# Reshaping a nanobody against a DUF1844 protein

Our target was a DUF1844 domain-containing protein from a Planctomycetota bacterium, and the sequence used may be just one domain of it. The site combined helical surfaces, bearing both hydrophobic and polar side chains, with a neighbouring loop. Every structure and outcome here was computed rather than measured.

The target: MTETDTTTDFRLFAQKLALQGFYALGILEVPGAPKQEDPNLAAATMVIGDLMLLRDKTEGNLTDGESMTLDKFISDLQFQFLEVSKAQEGGTEESETP

The starting nanobody: EVQLVESGGGLVQPGGSLRLSCAASGFTFSDYAMSWVRQAPGKGLEWIGRILTDGTTYYNPSLESLVTISRDNSKNTLYLQMNSLRAEDTATYYCARAQELELLLGDYYIMDVWGQGTTVTVSS

The two are predicted to dock like this:
């Protein structure tokens, strides 16, 4: 059987990767999914890197909508990565002030 | 300057009831969905539920008979009513501002601002 009427979409593939990044940051609401006690910044960094690699390797081959979607996911993850990083740094390091 | 502050935690006996509050400041409260999450000692985070801007609520199925989420936009306050409390409901309870992700498929939210938590202890 040929699967010619698939709903496969580059943007949905990129979305799947992006959701893994939000999950790694510990901020994604996923009812019933296993939970992490702390953000996994290393895992989030790898997801951001994978999306950036995907962007580099697809340069010139994406529609405008596909390119904008991928760029938005990268930007959103980078922003939240920074916010989570600041929260972790401030939450425990404040007690070490002399 | 965006801030969420939970209150109303404390010691309660099994079978008791407790209402938690979450005071919001530094943002337009009525424009955001809000969520409650809890963490029992030594356990991971457990999502309790979310309330949308229009008052629609979604609950963790395992908790929906025990909790009610409400909001008062005029007071910038989110509430969690808990009834028939049990020892396993002992936890730190957090409120969070929920932002819907702009996605092609599925309704996903991130909790981008968290309160410091309020502790509920259920013990006789």
């Amino acid at each position: 059987m040929t699967e010619t009427d698939t709903t496969t979409d580059f943007r949905l593939f990129a979305q799947k990767l992006a959701l893994q990044g939000f999950y790694a940051l510990g901020i994604l609401e996923v009812p019933g999914a296993p939970k992490q006690e702390d953000p996994n910044l290393a895992a989030a960094t790898m997801v951001i890197g994978d999306l950036m690699l995907l962007r580099d390797k697809t340069e010139g081959n994406l529609t405008d909508g596909e390119s904008m979607t991928l760029d938005k996911f990268i930007s959103d993850l980078q922003f939240q990565f920074l916010e989570v990083s600041k929260a972790q740094e401030g939450g425990t390091e404040e007690s070490e002030t002399p | 300057e965006v801030q969420l502050v939970e209150s109303g935690g404390g010691l309660v006996q099994p079978g008791g009831s407790l209402r938690l509050s979450c005071a919001a400041s530094g943002f337009t409260f009525s424009d955001y969905a809000m969520s409650w999450v809890r963490q029992a000692p030594g356990k991971g985070l457990e999502w309790i539920g979310r309330i949308l801007t229009d008052g629609t609520t979604y609950y963790n199925p395992s908790l929906e008979s025990l909790v009610t989420i409400s909001r008062d936009n005029s007071k910038n306050t989110l509430y969690l009513q808990m009834n028939s409390l049990r020892a396993e409901d002992t936890a730190t309870y957090y409120c969070a501002r929920a932002q819907e992700l702009e996605l092609l498929l599925g309704d996903y939210y991130i909790m981008d601002v968290w309160g410091q938590g309020t502790t509920v202890t259920v013990s006789s």

Residues were numbered sequentially along each chain, with no antibody scheme.

Let's begin at the target's loop. In the starting model, its E29 took hydrogen bonds from binder S35 and W47 and formed a salt bridge with binder R50. In the nanobody's CDR3, Y109 and M111 paired backbone to backbone with target E29 and I27, respectively. Between them, I110 nestled against target F22, I27, L28 and Q80. Earlier in CDR3, a cluster of leucines lay along the helices.

## S35→E

In silico, this variant's affinity fell far below that of the starting design. The CDR1 serine had hydrogen-bonded to target E29, and with glutamate there, the nanobody could not be placed reliably. A longer side chain probably crowded the site, and like charges may have added repulsion.

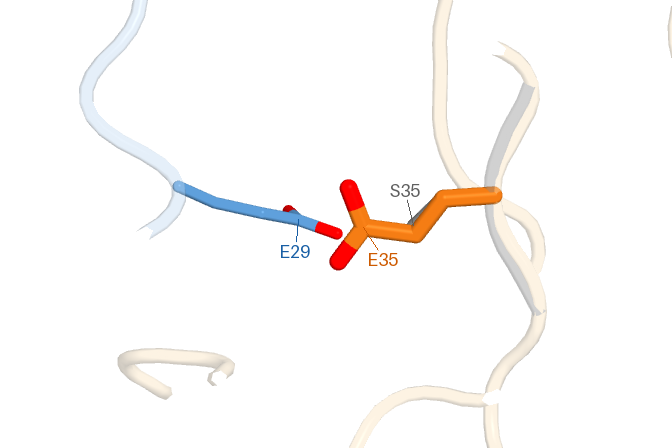
S35→E laid onto the earlier pose, with the old side chain in gray, the new one in orange and target E29 in blue. Here and below, any dashes link polar atoms that lie close in one sampled model; the text follows the consensus of the predictions, so the two can differ.

## Y109→L/I110→L/D112→N

The prediction classed this CDR3 variant as affinity-reducing. It altered the tyrosine resting on target E29, the isoleucine in the hydrophobic patch around target F22, and an aspartate grazing target Q80. No dependable pose emerged, and we could not single out one substitution.

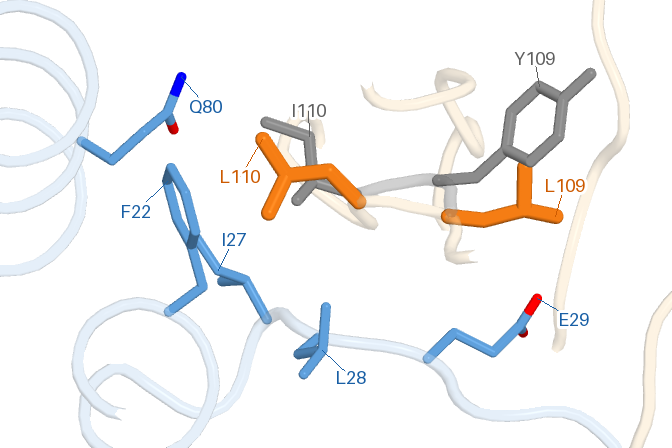
Y109→L and I110→L with target F22, I27, L28, E29 and Q80.

## M111→K

This variant's predicted affinity seemed higher than the starting design's. Lysine kept methionine's backbone pairing with target I27 and its packing against I27 and E29, and added a hydrogen bond to the I27 backbone. Framework W47 and N60 also gained contacts with target P34. Lysine plausibly suited this spot because its flexible stem could pack while its tip donated a hydrogen bond. M111→K was carried forward.

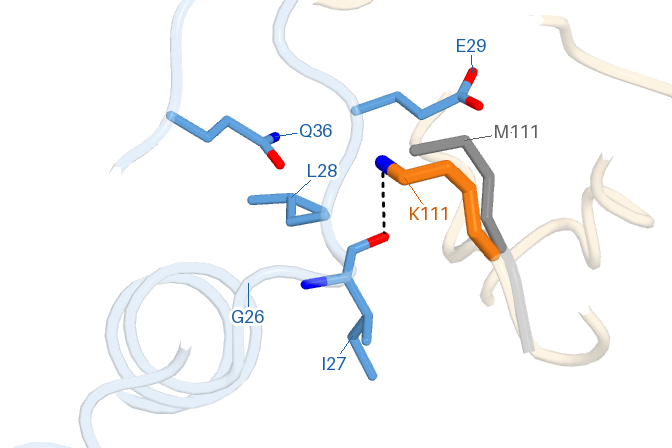
M111→K with target I27, E29 and neighbouring residues.

## I110→W

Computed affinity dropped sharply relative to the best design so far. Isoleucine had fitted among target F22, I27, L28 and Q80, whereas tryptophan left the binding mode unresolved. Both are hydrophobic, so the likely difficulty was the bulk of the indole ring.

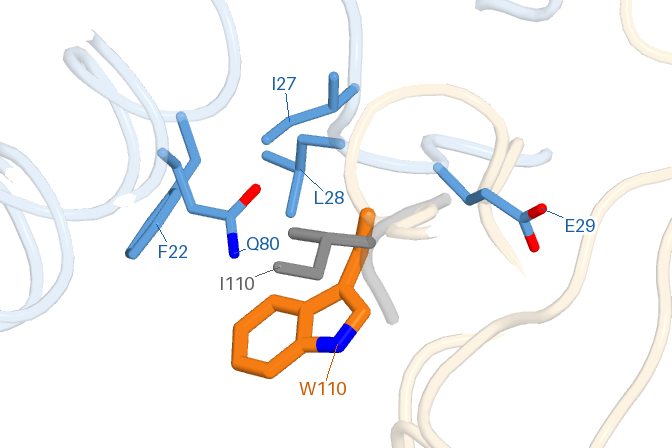
I110→W laid onto the earlier pose, with target F22, I27, L28 and Q80.

## S35→K/L105→V/Y109→V

This combination was predicted to be strongly affinity-reducing. Binder S35 and Y109 had engaged target E29, and L105 had made a backbone hydrogen bond to target Q15. You might expect lysine to welcome a nearby glutamate, yet no convincing complex formed in the model. It may have lacked room, though either valine could also have mattered.

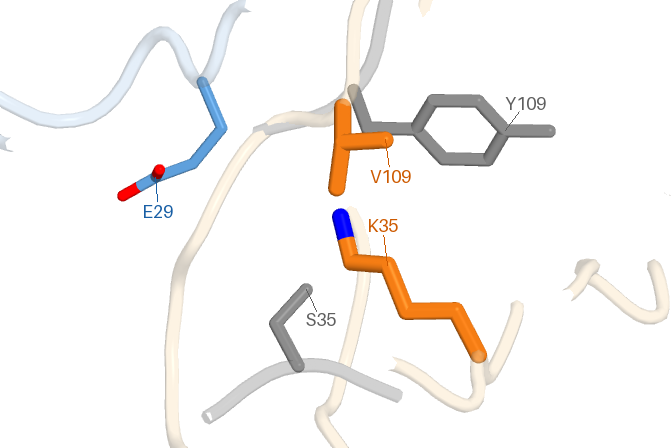
S35→K and Y109→V with target E29.

## A98→V

Modelled affinity appeared lower than that of the best design so far. At the base of CDR3, both alanine and valine only brushed target E29. Elsewhere, contacts were traded: binder K111 gained a salt bridge to E29, for instance, while framework L45 and W47 lost backbone pairing with target Q36 and P34. The branched side chain may have nudged its neighbours.

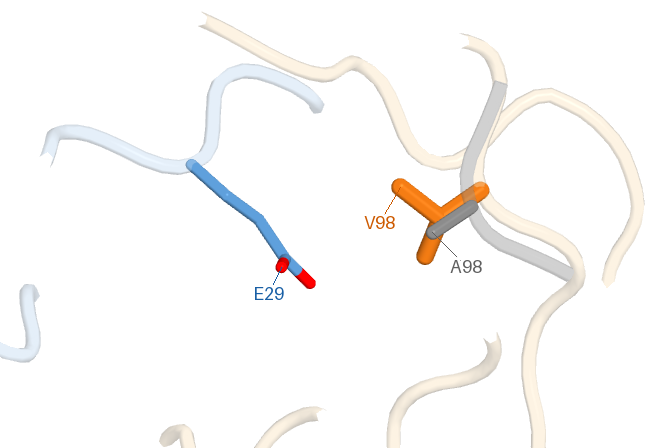
A98→V with target E29.

## K111→H

In silico, affinity declined steeply from the best design so far. Histidine kept the backbone pairing and hydrogen-bonded to target E29, but gave up lysine's packing and side-chain hydrogen bond at target I27. Binder W47 and N60 also let go of target P34. A short, rigid ring apparently could not match lysine's reach.

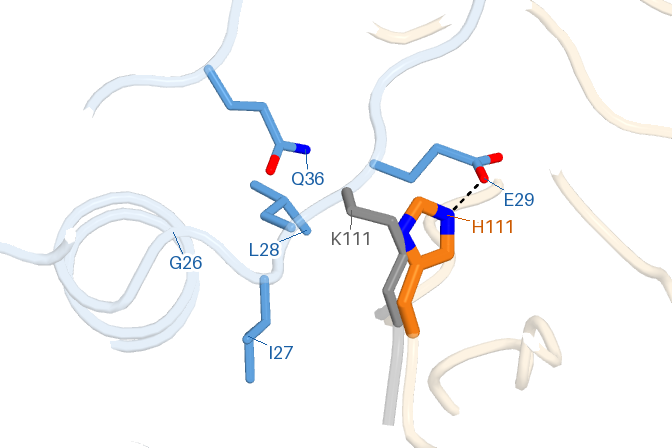
K111→H with target I27, E29 and Q36.

## Y109→R

The computed verdict was a large reduction in affinity. Tyrosine had paired with the backbone of target E29 and lain against that residue. Arginine offered a complementary charge, but gave no trustworthy pose. Perhaps the aromatic ring had helped hold CDR3 in shape.

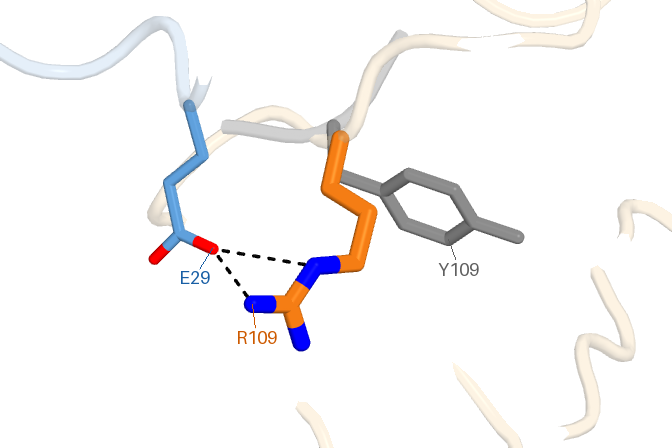
Y109→R with target E29.

## K111→I

Predicted affinity looked far lower than that of the best design so far. Of lysine's contacts, isoleucine retained only the backbone pairing with target I27. The nanobody shifted, gaining a salt bridge from its E102 to target K72 but losing framework contacts with target P34 and Q36. This again suggested a need for length and a polar tip.

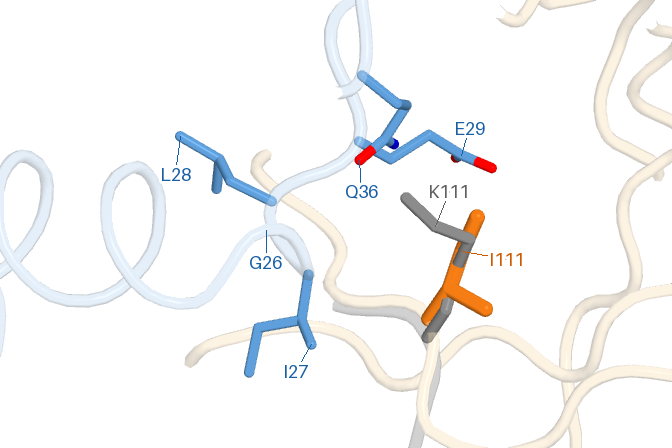
K111→I with target I27, E29 and Q36.

## Y58→K/Q99→R/L104→I

In silico, affinity improved over the best design so far. Neither Y58 in CDR2 nor Q99 in CDR3 had touched the target consistently. Now K58 rested on target P31, R99 formed a salt bridge with target D76, and binder E102 formed one with target K72. I104 preserved leucine's contacts with target R11, L12 and Q15. Charge pairing along the helix was a plausible explanation, but no substitution was tested alone. All three were carried forward alongside K111.

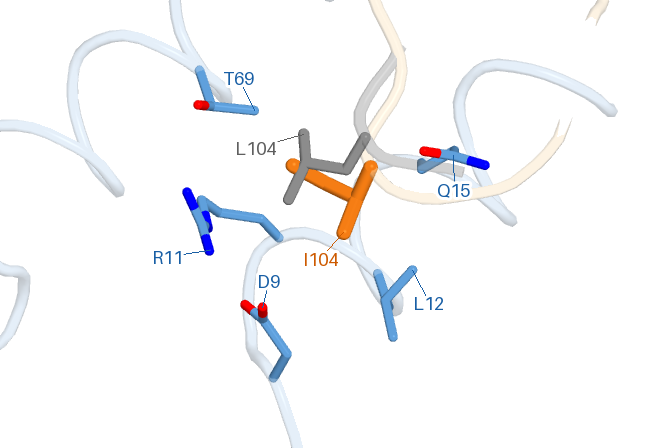
L104→I with target R11, L12, Q15 and nearby residues.

## D112→N

This substitution fell into the strongly affinity-reducing class in the predictions. The CDR3 aspartate had scarcely reached target Q80, yet with its neutral counterpart the pose became uncertain. So faint a contact did not explain so large a loss.

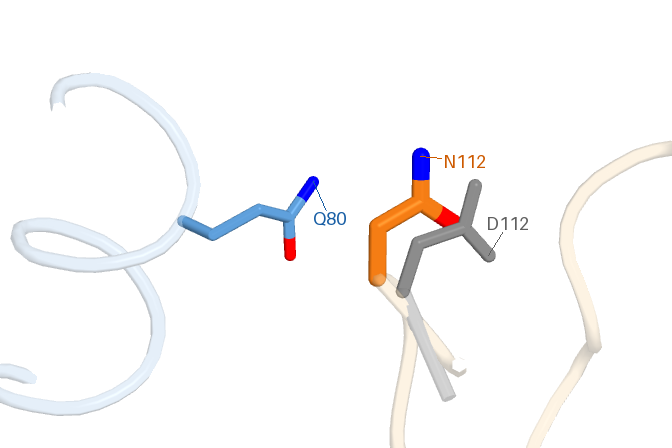
D112→N laid onto the earlier pose, with target Q80.

## L101→Y/I110→L/K111→W

Computed affinity seemed much lower than that of the best design so far. Y101 kept target F22 and added F73 and D76, while W111 reached target Q36 and hydrogen-bonded to E29. However, lysine's side-chain bond to target I27 vanished, L110 lost target Q80, and the framework released target P34. The new aromatic contacts evidently did not make up for the combined cost.

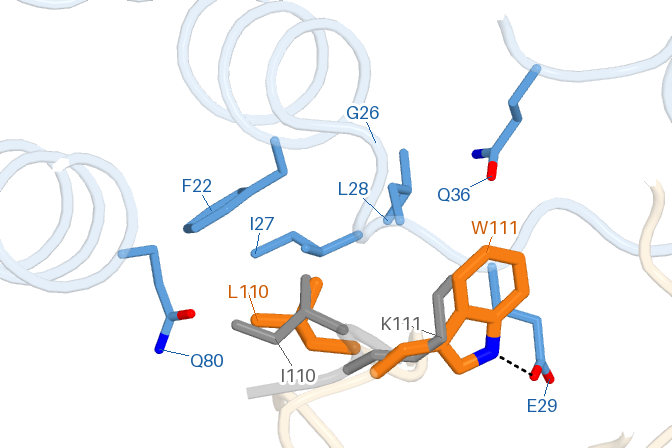
I110→L and K111→W with target F22, I27, E29, Q36 and Q80.

## S35→N/E102→D/K111→H

Modelled affinity sank far below the best design so far. D102 maintained the salt bridge to target K72, but N35 lost serine's hydrogen bond to target E29, and binder W47 lost its hold on E29 too. H111 again lacked lysine's side-chain contacts with target I27. A looser grip on the loop was the likely cause.

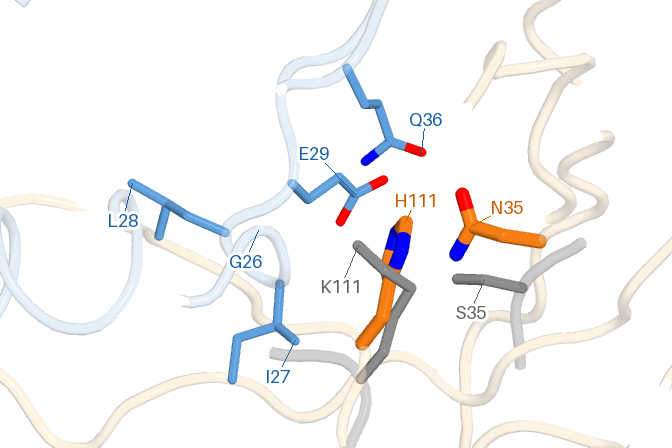
S35→N and K111→H with target I27, E29 and Q36.

## A98→V with K58, R99 and I104 in place

On this background, the prediction classed A98→V as strongly affinity-reducing. Valine, like alanine, merely skimmed target E29, and no contacts changed elsewhere. The interface therefore offered no explanation, although strain within the nanobody was possible.

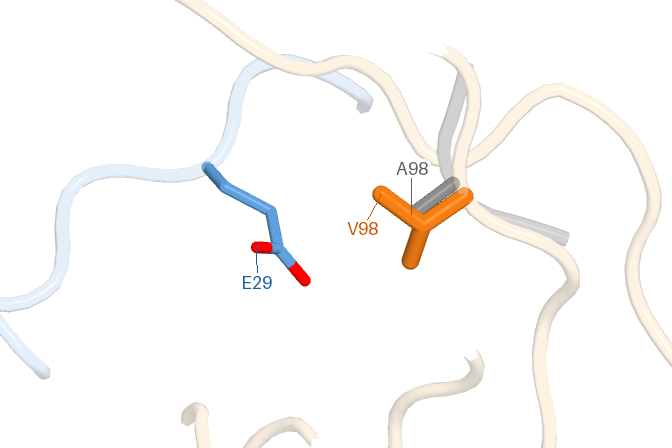
A98→V beside target E29.

## S35→R

Predicted affinity appeared far weaker than that of the best design so far. Serine's hydrogen bond to target E29 gave way to a complex with no settled arrangement. With both glutamate and arginine faring badly here, size looked more important than charge.

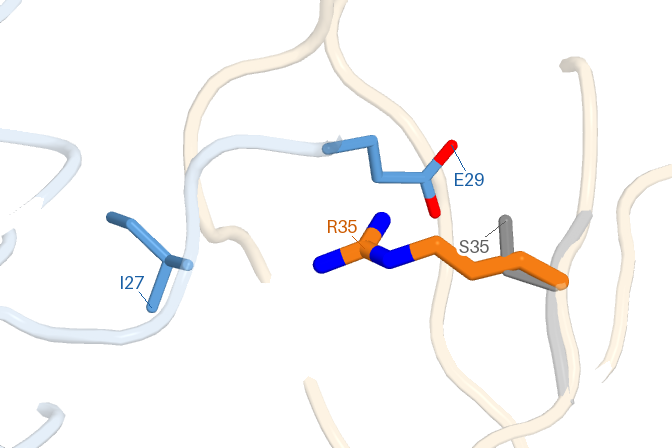
S35→R laid onto the earlier pose, with target I27 and E29.

## I104→E/I110→M/D112→H

In silico, affinity fell heavily relative to the best design so far, and the variant could not be positioned with confidence. It put a charge where I104 had packed against target R11 and L12, and changed the binder residues next to target Q80. Any of these could have contributed.

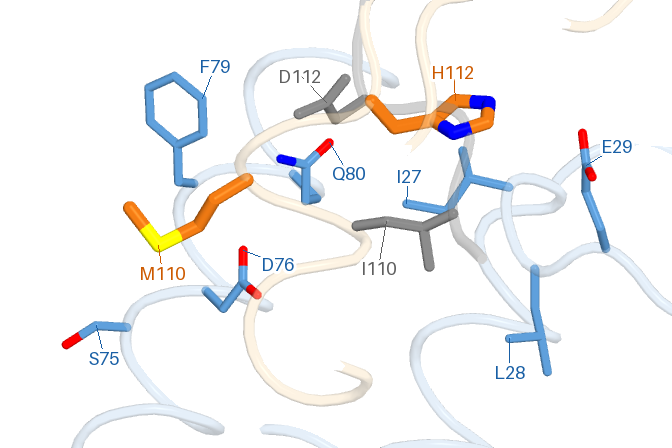
I110→M and D112→H laid onto the earlier pose, with target I27, L28, D76, F79 and Q80.

## S35→T/L103→I/I110→L

These conservative substitutions were together predicted to be affinity-reducing. T35 still hydrogen-bonded to target E29, and I103 still lay against target Q15 and F73. But L110 lost target Q80, binder E102 lost its salt bridge, and binder K111 lost its side-chain bond to target I27. Small changes in shape may have unsettled nearby polar contacts.

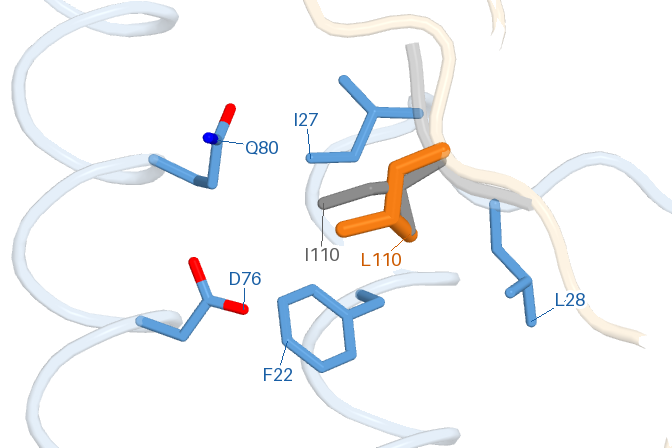
I110→L with target F22, I27, L28, D76 and Q80.

## I110→M

Modelled affinity seemed far lower than that of the best design so far. Where isoleucine had packed against target F22, I27, L28 and Q80, methionine yielded no reliable pose. The patch probably preferred a compact side chain, branched near the backbone, to a longer and more flexible one.

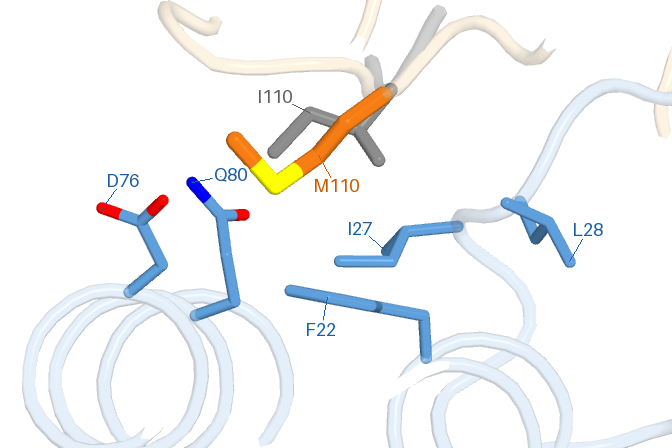
I110→M with target F22, I27, L28, D76 and Q80.

## The resulting design: Y58→K/Q99→R/L104→I/M111→K

The best design overall carried these four substitutions. It was predicted to bind far better than the starting nanobody, and its interface was modelled with confidence.

Its sequence: EVQLVESGGGLVQPGGSLRLSCAASGFTFSDYAMSWVRQAPGKGLEWIGRILTDGTTKYNPSLESLVTISRDNSKNTLYLQMNSLRAEDTATYYCARARELELILGDYYIKDVWGQGTTVTVSS

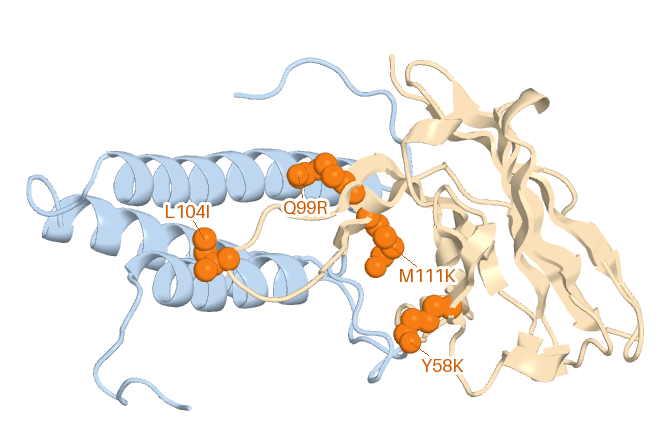
The final complex, with the target in pale blue, the binder in pale orange and the side chains that differ from the start as orange spheres.

## What this target wants from a binder

So what should you take away? The predictions favored a close grip on the target's loop. Around target E29, that meant a small hydrogen-bonding serine at binder position 35, supported by W47, R50 and the backbone of Y109. Next door, they favored isoleucine at 110 for the hydrophobic patch, and lysine at 111 to reach the backbone of target I27. Framework contacts with target P34 and Q36 extended that grip.

Along the helices, the favored design kept hydrophobic side chains at binder positions 101, 103, 104 and 108, and paired R99 and E102 with target D76 and K72. Remember that R99, K58 and I104 were supported only as a group.

The predictions disfavored large side chains of either charge at binder position 35, arginine at 109, every replacement tried at 110, and rings or branching at 111. They also favored leaving A98 and D112 alone, even though both hardly met the target.